The target was a lipid/polyisoprenoid-binding YceI-like domain-containing protein from Myxococcota, possibly just one domain of it: MSERDTHRIRVFTFKAGLLSRIAHDLRLQVQQFTIARTGDEVVAEIEAQSIIVDGVMNGTRFDANGLGPRDRTKIAETIRGEILNTRAHPKIVFQGSLSAGKGVGARIRVDGVLKLVGVRKPLSLVAVHERDRVRGSVTLVPSEFGIRPYKALAGAIRLQDRVRVDFDLDAAALDL

The starting design was a 68-residue minibinder: GDDDEEEVPVAVLRKNRNGRSLDVPLRVRVRRDDDDDDDDDDEERRTRRILRAIERARREAERAFDRQ

Backbone model:
């Protein structure tokens, strides 16, 4: 399979403090999404139910075996049910306007609105168009959308109030 | 009639849960709205119609993709 046929959206969560030794930095992926562009308008729709846990991060290193399959499933169910409430909010939607420099190597800016758990907030992101890829990263603050910081075991397990979303997409598929 | 519609090119990428991607350029037929209303309102209505048509096309592609 060529990397040109692969589109990725990954989400990274971060444990709070060093005292949280039983918590993990997680890598998640979005298995199902659609991105559409017409002119300078861009719409991304993520199926919130399609978010799964890939595994754990140790610094920058990914460890697929750092969680067993049962634990990955349980964590994903918690994310969908308790954090995202995907039954009530099945889609995460971004709509924005794209501004790009000309040609390959250009910076791409998209200014828009993210709808997450029913809350709409402005969001701007920057991506880089290199060769056949468009790559970028954006940080979200879940509390800005009314998502309470996740806690388990009476608060012994906590996550930071930030998530990083990385994307890596085929540029030609978006007419770039 | 055909004179009352325009085709709008839409680039669409989609990923399904099996890791497969389906990238389809679409041409979406959108009825022209020539009312004397504010131009900003007309563009918003056209954008909404385009977005709904994209959603329909995404659902059709998803059904076809899932059959494979």
């Amino acid at each position: 399979m060529s990397e040109r046929d692969t589109h990725r959206i990954r989400v990274f969560t971060f444990k709070a403090g060093l005292l949280s030794r039983i918590a993990h930095d997680l890598r998640l992926q979005v298995q199902q999404f659609t991105i559409a562009r017409t002119g300078d308008e861009v719409v991304a729709e993520i199926e919130a139910q399609s978010i799964i846990v890939d595994g754990v991060m140790n610094g920058t290193r990914f460890d697929a075996n750092g969680l067993g399959p049962r634990d990955r499933t349980k964590i994903a169910e918690t994310i969908r049910g308790e954090i995202l409430n995907t039954r009530a909010h099945p889609k995460i939607v971004f709509q924005g306007s794209l501004s790009a420099g000309k040609g390959v190597g250009a910076r791409i800016r998209v200014d828009g609105v993210l709808k997450l758990v029913g809350v709409r907030k402005p969001l701007s992101l920057v991506a880089v168009h290199e060769r056949d890829r468009v790559r970028g990263s954006v940080t979200l603050v879940p509390s800005e959308f009314g998502i309470r910081p996740y806690k388990a075991l009476a608060g012994a397990i906590r996550l930071q109030d930030r998530v990083r979303v990385d994307f890596d997409l085929d540029a030609a598929a978006l007419d770039l | 009639g055909d004179d009352d519609e325009e085709e709008v090119p839409v680039a669409v990428l989609r990923k399904n849960r099996n890791g497969r991607s389906l990238d389809v350029p679409l041409r979406v037929r959108v009825r022209r709205d020539d009312d004397d209303d504010d131009d900003d309102d007309d563009e918003e209505r056209r954008t909404r119609r385009i977005l709904r048509a994209i959603e329909r096309a995404r659902r059709e592609a998803e059904r076809a993709f899932d059959r494979q």

The site lay along an exposed strand edge of the target. The binder's first strand paired with it through backbone hydrogen bonds from Q31 to T38, while the binder's helix lay over the target's T34, V43 and E45. Nothing was tested at the bench: all structures and effects on binding came from a model. Every substitution below was made in the binder and compared with the baseline, the best design up to that point.

## Mutant 1

The first substitutions were K15->Q/N18->E/A64->I. K15 lay against the target's F33 and hydrogen-bonded to the H7 backbone; N18 and A64 made no lasting contact. The changes rendered the binder stickier in the prediction, and this mutant became the baseline. Q15 kept lysine's contacts and also packed against H7, although a later reversal cast doubt on this as the cause. E18 and I64 stayed off the target.

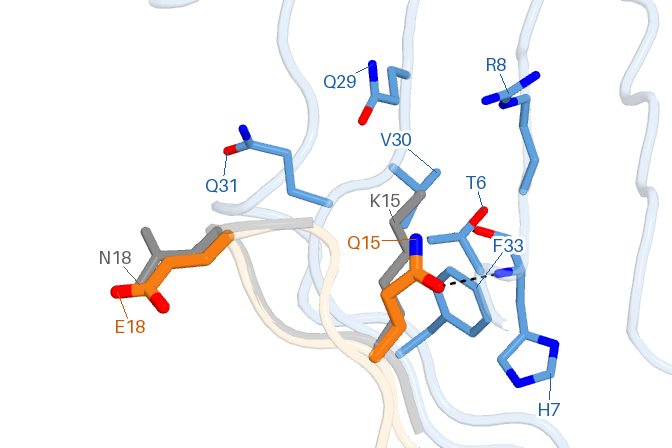
K15->Q and N18->E near the target's H7, Q31 and F33, with old side chains gray, new ones orange and target residues blue. Throughout, dashed lines are the polar contacts of just the one model drawn; the text follows the consensus of the predictions, so the two can differ.

## Mutant 2

R17->Y/S21->T/R58->K altered a loop arginine resting on the target's Q31 and S50, a serine grazing H7, and a helix arginine that covered T34 and A36 and formed a salt bridge with E45. With these in place, predicted affinity fell sharply, and the baseline stood. The model could not place the mutant reliably, so no single substitution could be blamed.

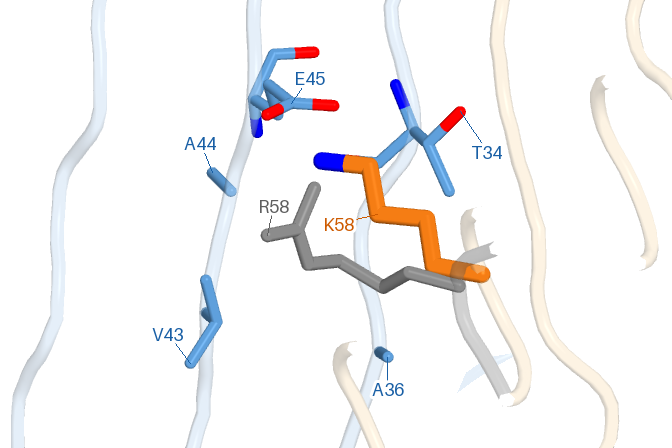
R58->K, overlaid on the earlier pose, beside the target's T34, A36 and E45.

## Mutant 3

In A11->T/D23->T, the alanine had paired with the backbone of the target's R37 and touched L174. The aspartate had hydrogen-bonded to H7 and touched A173, close to the acidic D170. Incorporating the pair boosted computed affinity, giving a new baseline. T11 kept the backbone pairing, while T23 retained only the A173 contact. Relief of repulsion from D170 plausibly helped.

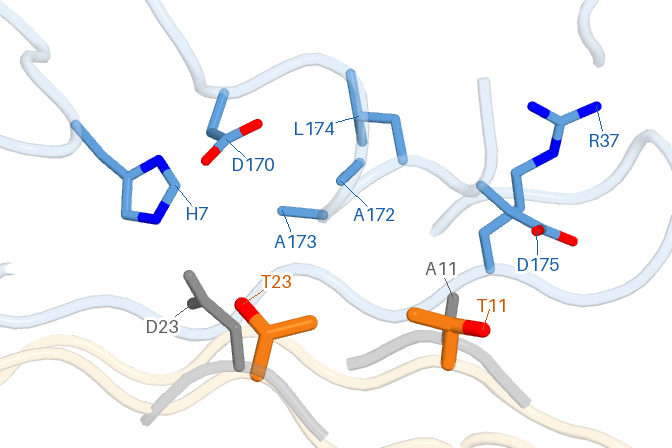
A11->T and D23->T among the target's H7, R37, D170 and A173.

## Mutant 4

R20->N/R58->Q replaced an arginine that brushed the target's E3 and another that bridged to E45 but sat near the positive K91. The binder came out about as sticky in the model, and neither change was kept. N20 made no lasting contact. Q58 packed against T34, A36 and E45 and hydrogen-bonded to the V43 backbone, while the binder's R59 took up a bridge to E45. Charge at position 58 therefore seemed dispensable.

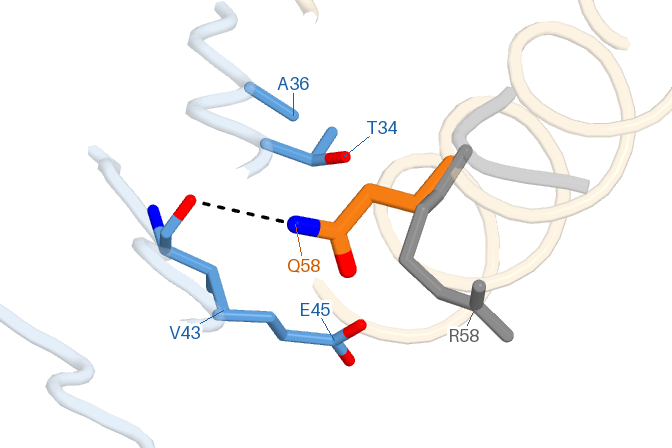
R58->Q beside the target's T34, A36, V43 and E45.

## Mutant 5

Next came V8->R/R14->Y/D33->R. V8 had rested on the target's T38, R14 had hydrogen-bonded to T34, and D33 had no regular partner. Once these were introduced, predicted affinity rose, and all were carried forward. Y14 lay across Q32 and T34, while R8 only skimmed T38 and E41. R33 formed a salt bridge with E41, as did the binder's existing R46. Both aromatic packing and complementary charge could explain the gain.

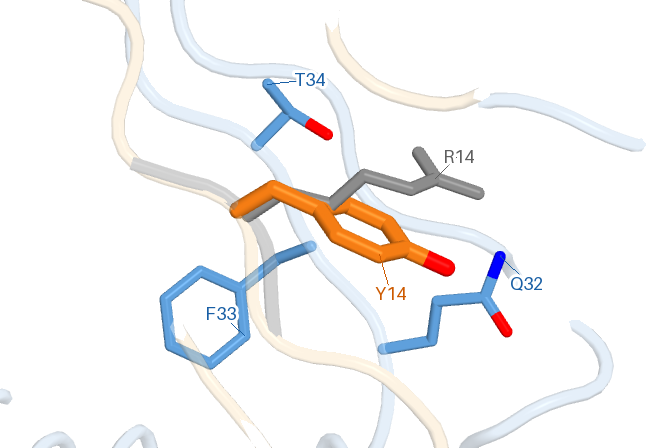
R14->Y over the target's Q32, F33 and T34.

## Mutant 6

G19->A/R46->K changed a glycine with no lasting contact and an arginine bridged to the target's E41. Incorporating them did not appreciably alter modelled affinity, so the baseline stayed. A19 remained free and K46 preserved the bridge, suggesting that either positive side chain would serve.

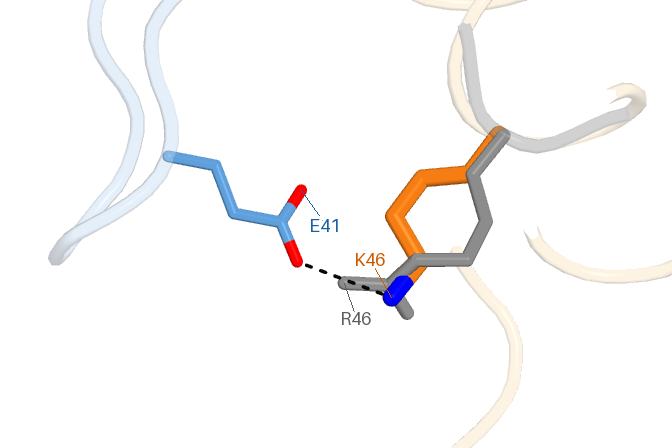
R46->K beside the target's E41.

## Mutant 7

T11->I/L13->A/Q15->F all fell on the pairing strand. T11 had hydrogen-bonded to the target's D175, L13 had nestled among H7, F33, A173 and L174, and Q15 had bonded to the H7 backbone. The substitutions left the binder far less sticky by prediction and were discarded. Backbone pairing survived, but I11 and F15 could not make the side-chain hydrogen bonds, and the small A13 no longer reached F33 or L174. Strand pairing alone appeared insufficient.

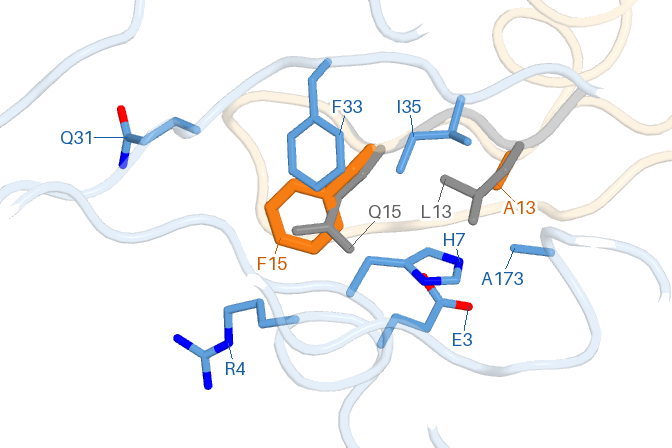
Q15->F and L13->A near the target's H7, Q31, F33 and A173.

## Mutant 8

Q15->K/E43->D restored the original lysine, in place of a glutamine touching the target's H7 and F33, and shortened a glutamate lying near the like-charged E41. Predicted affinity held, and the baseline was retained. K15 still bonded to the H7 backbone and packed on F33, while D43 made no lasting contact. Lysine and glutamine, both hydrogen-bond donors, seemed interchangeable here.

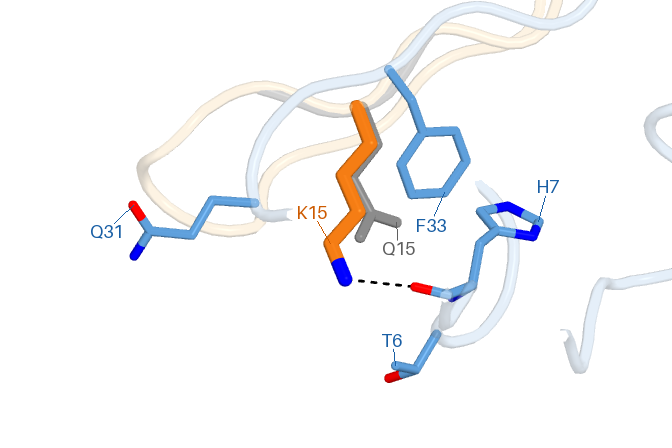
Q15->K beside the target's T6, H7, Q31 and F33.

## Mutant 9

R20->I/R46->E removed one arginine with no steady partner and another that bridged to the target's E41. Incorporating these greatly reduced computed affinity, and they were dropped. I20 merely grazed S2, E3 and R4. E46 lost the bridge, and the binder's I50 and L51 lost their packing on V43. A negative charge near E41 may have displaced the helix, though I20 could also have contributed.

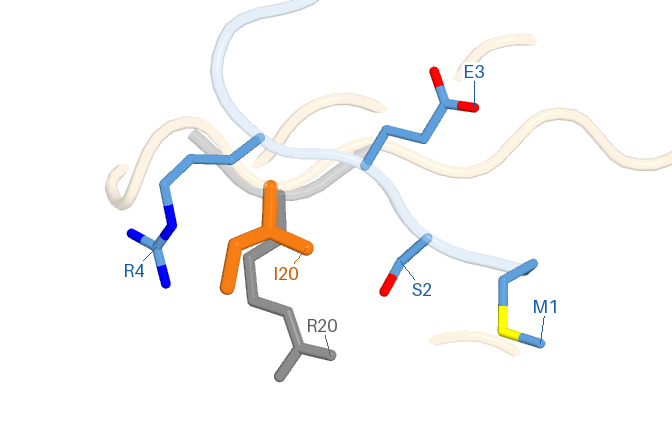
R20->I near the target's S2, E3 and R4.

## Mutant 10

V12->S/L13->Y/I54->Y changed nonpolar interface residues. V12 had touched the target's A36, L13 had filled the space by H7 and F33, and I54 had covered T34, A36, V43 and E45. The model judged the binder much less sticky, leaving the baseline in place. No dependable bound arrangement emerged. The tyrosines may have been too bulky for these snug positions, and serine offered less nonpolar surface than valine.

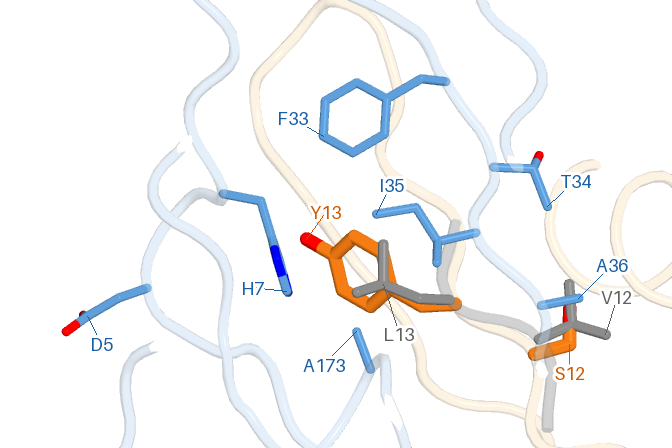
L13->Y and V12->S near the target's H7, F33, I35 and A36.

## Mutant 11

L26->E/R49->A involved a second-strand leucine and a helix arginine, neither in regular contact with the target. With this pair, predicted affinity rose, and the mutant became the baseline. The new residues also stayed clear of the target, so the contacts did not explain the gain.

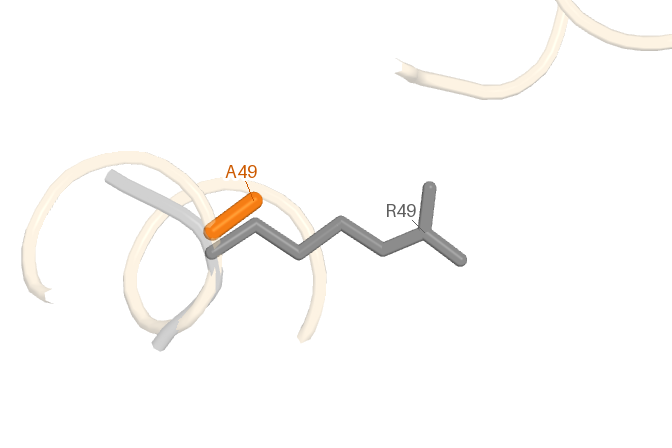
R49->A, with no target residue close enough to be drawn.

## Mutant 12

In T11->E/I50->L, the threonine had hydrogen-bonded to the target's D175, and the isoleucine had packed against T38 and V43. Incorporating the pair reduced modelled affinity, and it was not kept. L50 made the same contacts as before, whereas E11 retained only its backbone pairing with R37. Replacing a hydroxyl with a negative charge near D175 was the likelier cause.

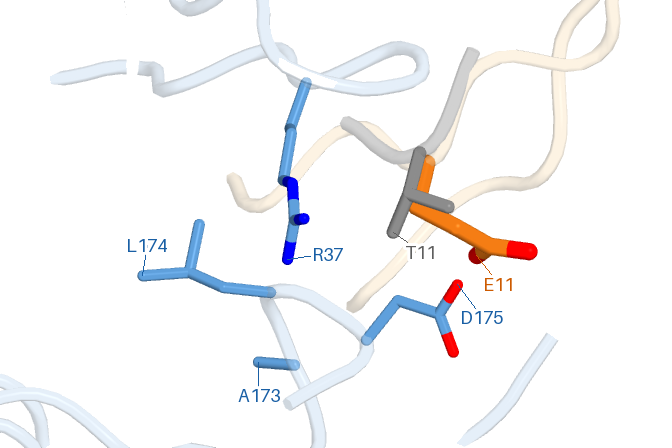
T11->E beside the target's R37, L174 and D175.

## Mutant 13

V10->R/S21->E replaced a valine lying on the target's A36 and T38 and a serine hydrogen-bonded to T6. These rendered the binder far less sticky in the prediction, and the baseline stood. No convincing complex was found. Long, charged side chains may have fitted poorly where small ones had sat, but their separate effects were unknown.

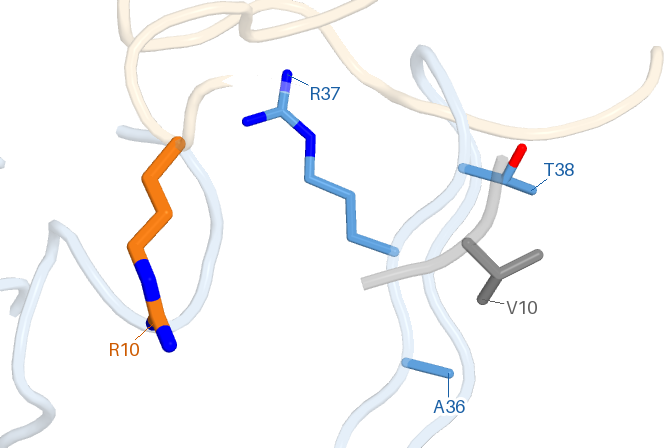
V10->R, overlaid on the earlier pose, beside the target's A36, R37 and T38.

## Mutant 14

N16->P/R33->H changed an asparagine skimming the target's Q31 and Q32 and an arginine bridged to E41. When they were introduced, computed affinity fell, so both were set aside. H33, shorter and mostly neutral, lost the bridge. P16 still brushed the glutamines, but the binder's Y14 lost Q32 and V10 lost A36. The missing charge, a strand distorted by proline, or both could have been responsible.

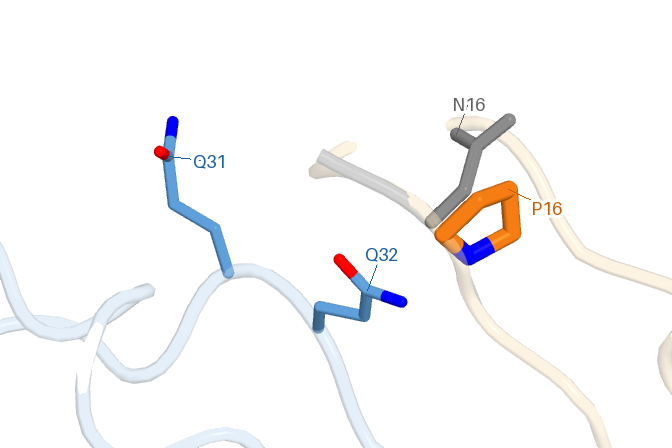
N16->P beside the target's Q31 and Q32.

## Mutant 15

In R8->H/E43->R, the arginine had grazed the target's T38 and E41, and the glutamate now hydrogen-bonded to Q95. Incorporating the changes left predicted affinity about level, and the baseline remained. H8 brushed T38, and R43 packed against Q95 without the hydrogen bond. Tolerance of a charge reversal suggested that position 43 was peripheral.

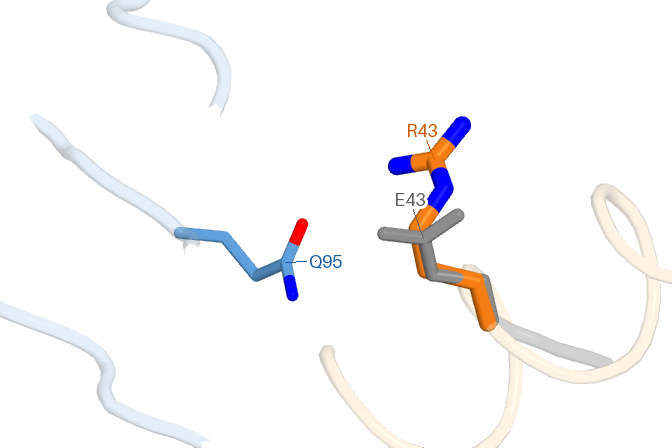
E43->R beside the target's Q95.

## Mutant 16

R33->L/I50->K/I54->D replaced an arginine bridged to the target's E41 and the isoleucines covering V43 and its neighbors. They made the binder much less sticky according to the model and were discarded. The mutant could not be positioned with confidence. Charges on the nonpolar helix face would be costly to bury, especially aspartate near E45, and leucine could not replace the salt bridge.

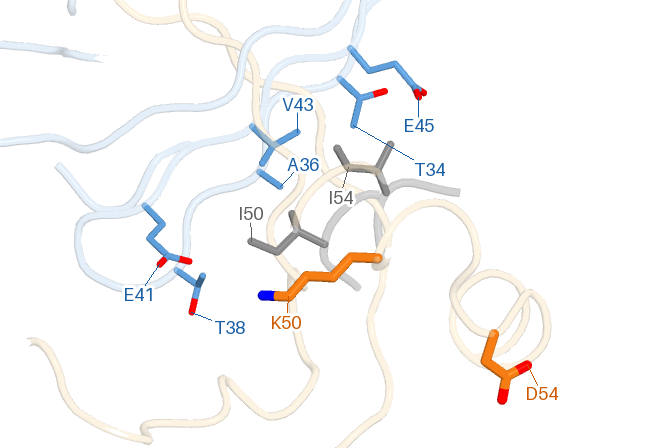
I54->D and I50->K, overlaid on the earlier pose, near the target's T38, V43 and E45.

## Mutant 17

Q15->H/L51->M changed the glutamine bonded to the target's H7 backbone and a leucine resting on V43 and E45. Predicted affinity held, and the baseline was unchanged. H15 preserved glutamine's contacts and added a bond to the Q31 backbone, while M51 shifted to V93. A donor at position 15 and a nonpolar residue at 51 apparently sufficed.

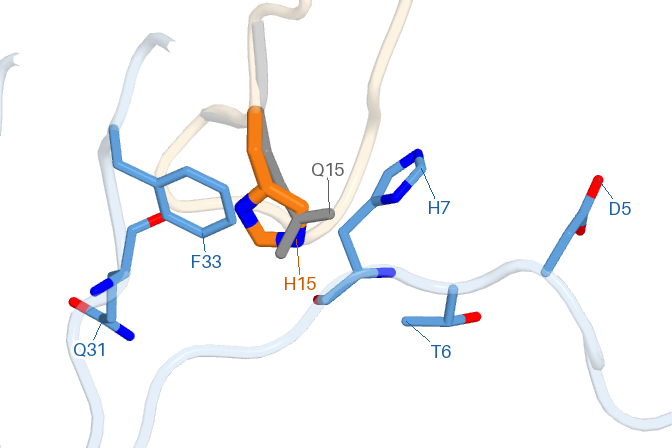
Q15->H beside the target's H7, Q31 and F33.

## What the predictions favored

The best design was mutant 11, which also carried the substitutions of mutants 1, 3 and 5. It was predicted to bind far better than the start, with a confidently modelled interface: GDDDEEERPVTVLYQNREGRSLTVPERVRVRRRDDDDDDDDDEERRTRAILRAIERARREAERIFDRQ

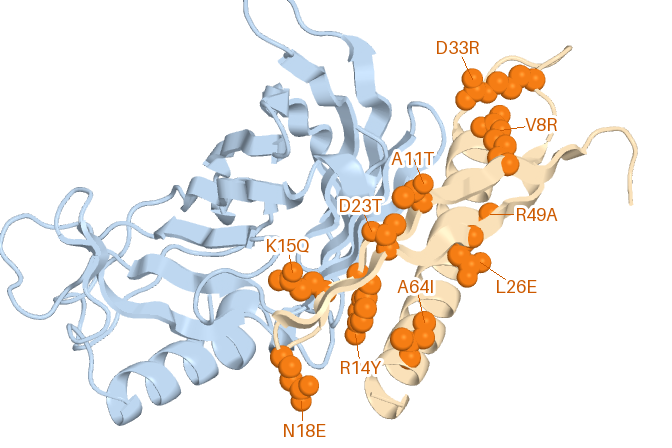
The final complex, with the target pale blue, the binder pale orange and side chains that differ from the start as orange spheres.

Because substitutions came in groups, preferences at individual positions remained inferences. The predictions favored a binder strand paired with the target's F33, I35 and R37 and supported by well-fitted side chains: valine at 10 over A36 and T38, threonine at 11 for D175, leucine at 13 against H7 and F33, and tyrosine at 14 across Q32 and T34. Position 15 suited a donor to the H7 backbone, whether glutamine, lysine or histidine. Farther along, the binder's R17 met Q31 and Q32, and S21 met T6.

On the helix, they favored aliphatic residues at 50, 51 and 54 over the target's V43 and its surroundings. The target's E41 called for positive partners, namely arginine at binder position 33 and arginine or lysine at 46. Binder positions 8 and 43 were permissive, and 58 accepted glutamine.

The features to avoid were acidic side chains near the target's E41, D170 or D175, charges on the nonpolar contacts, a much smaller or bulkier residue at binder position 13, and possibly proline in the pairing strand.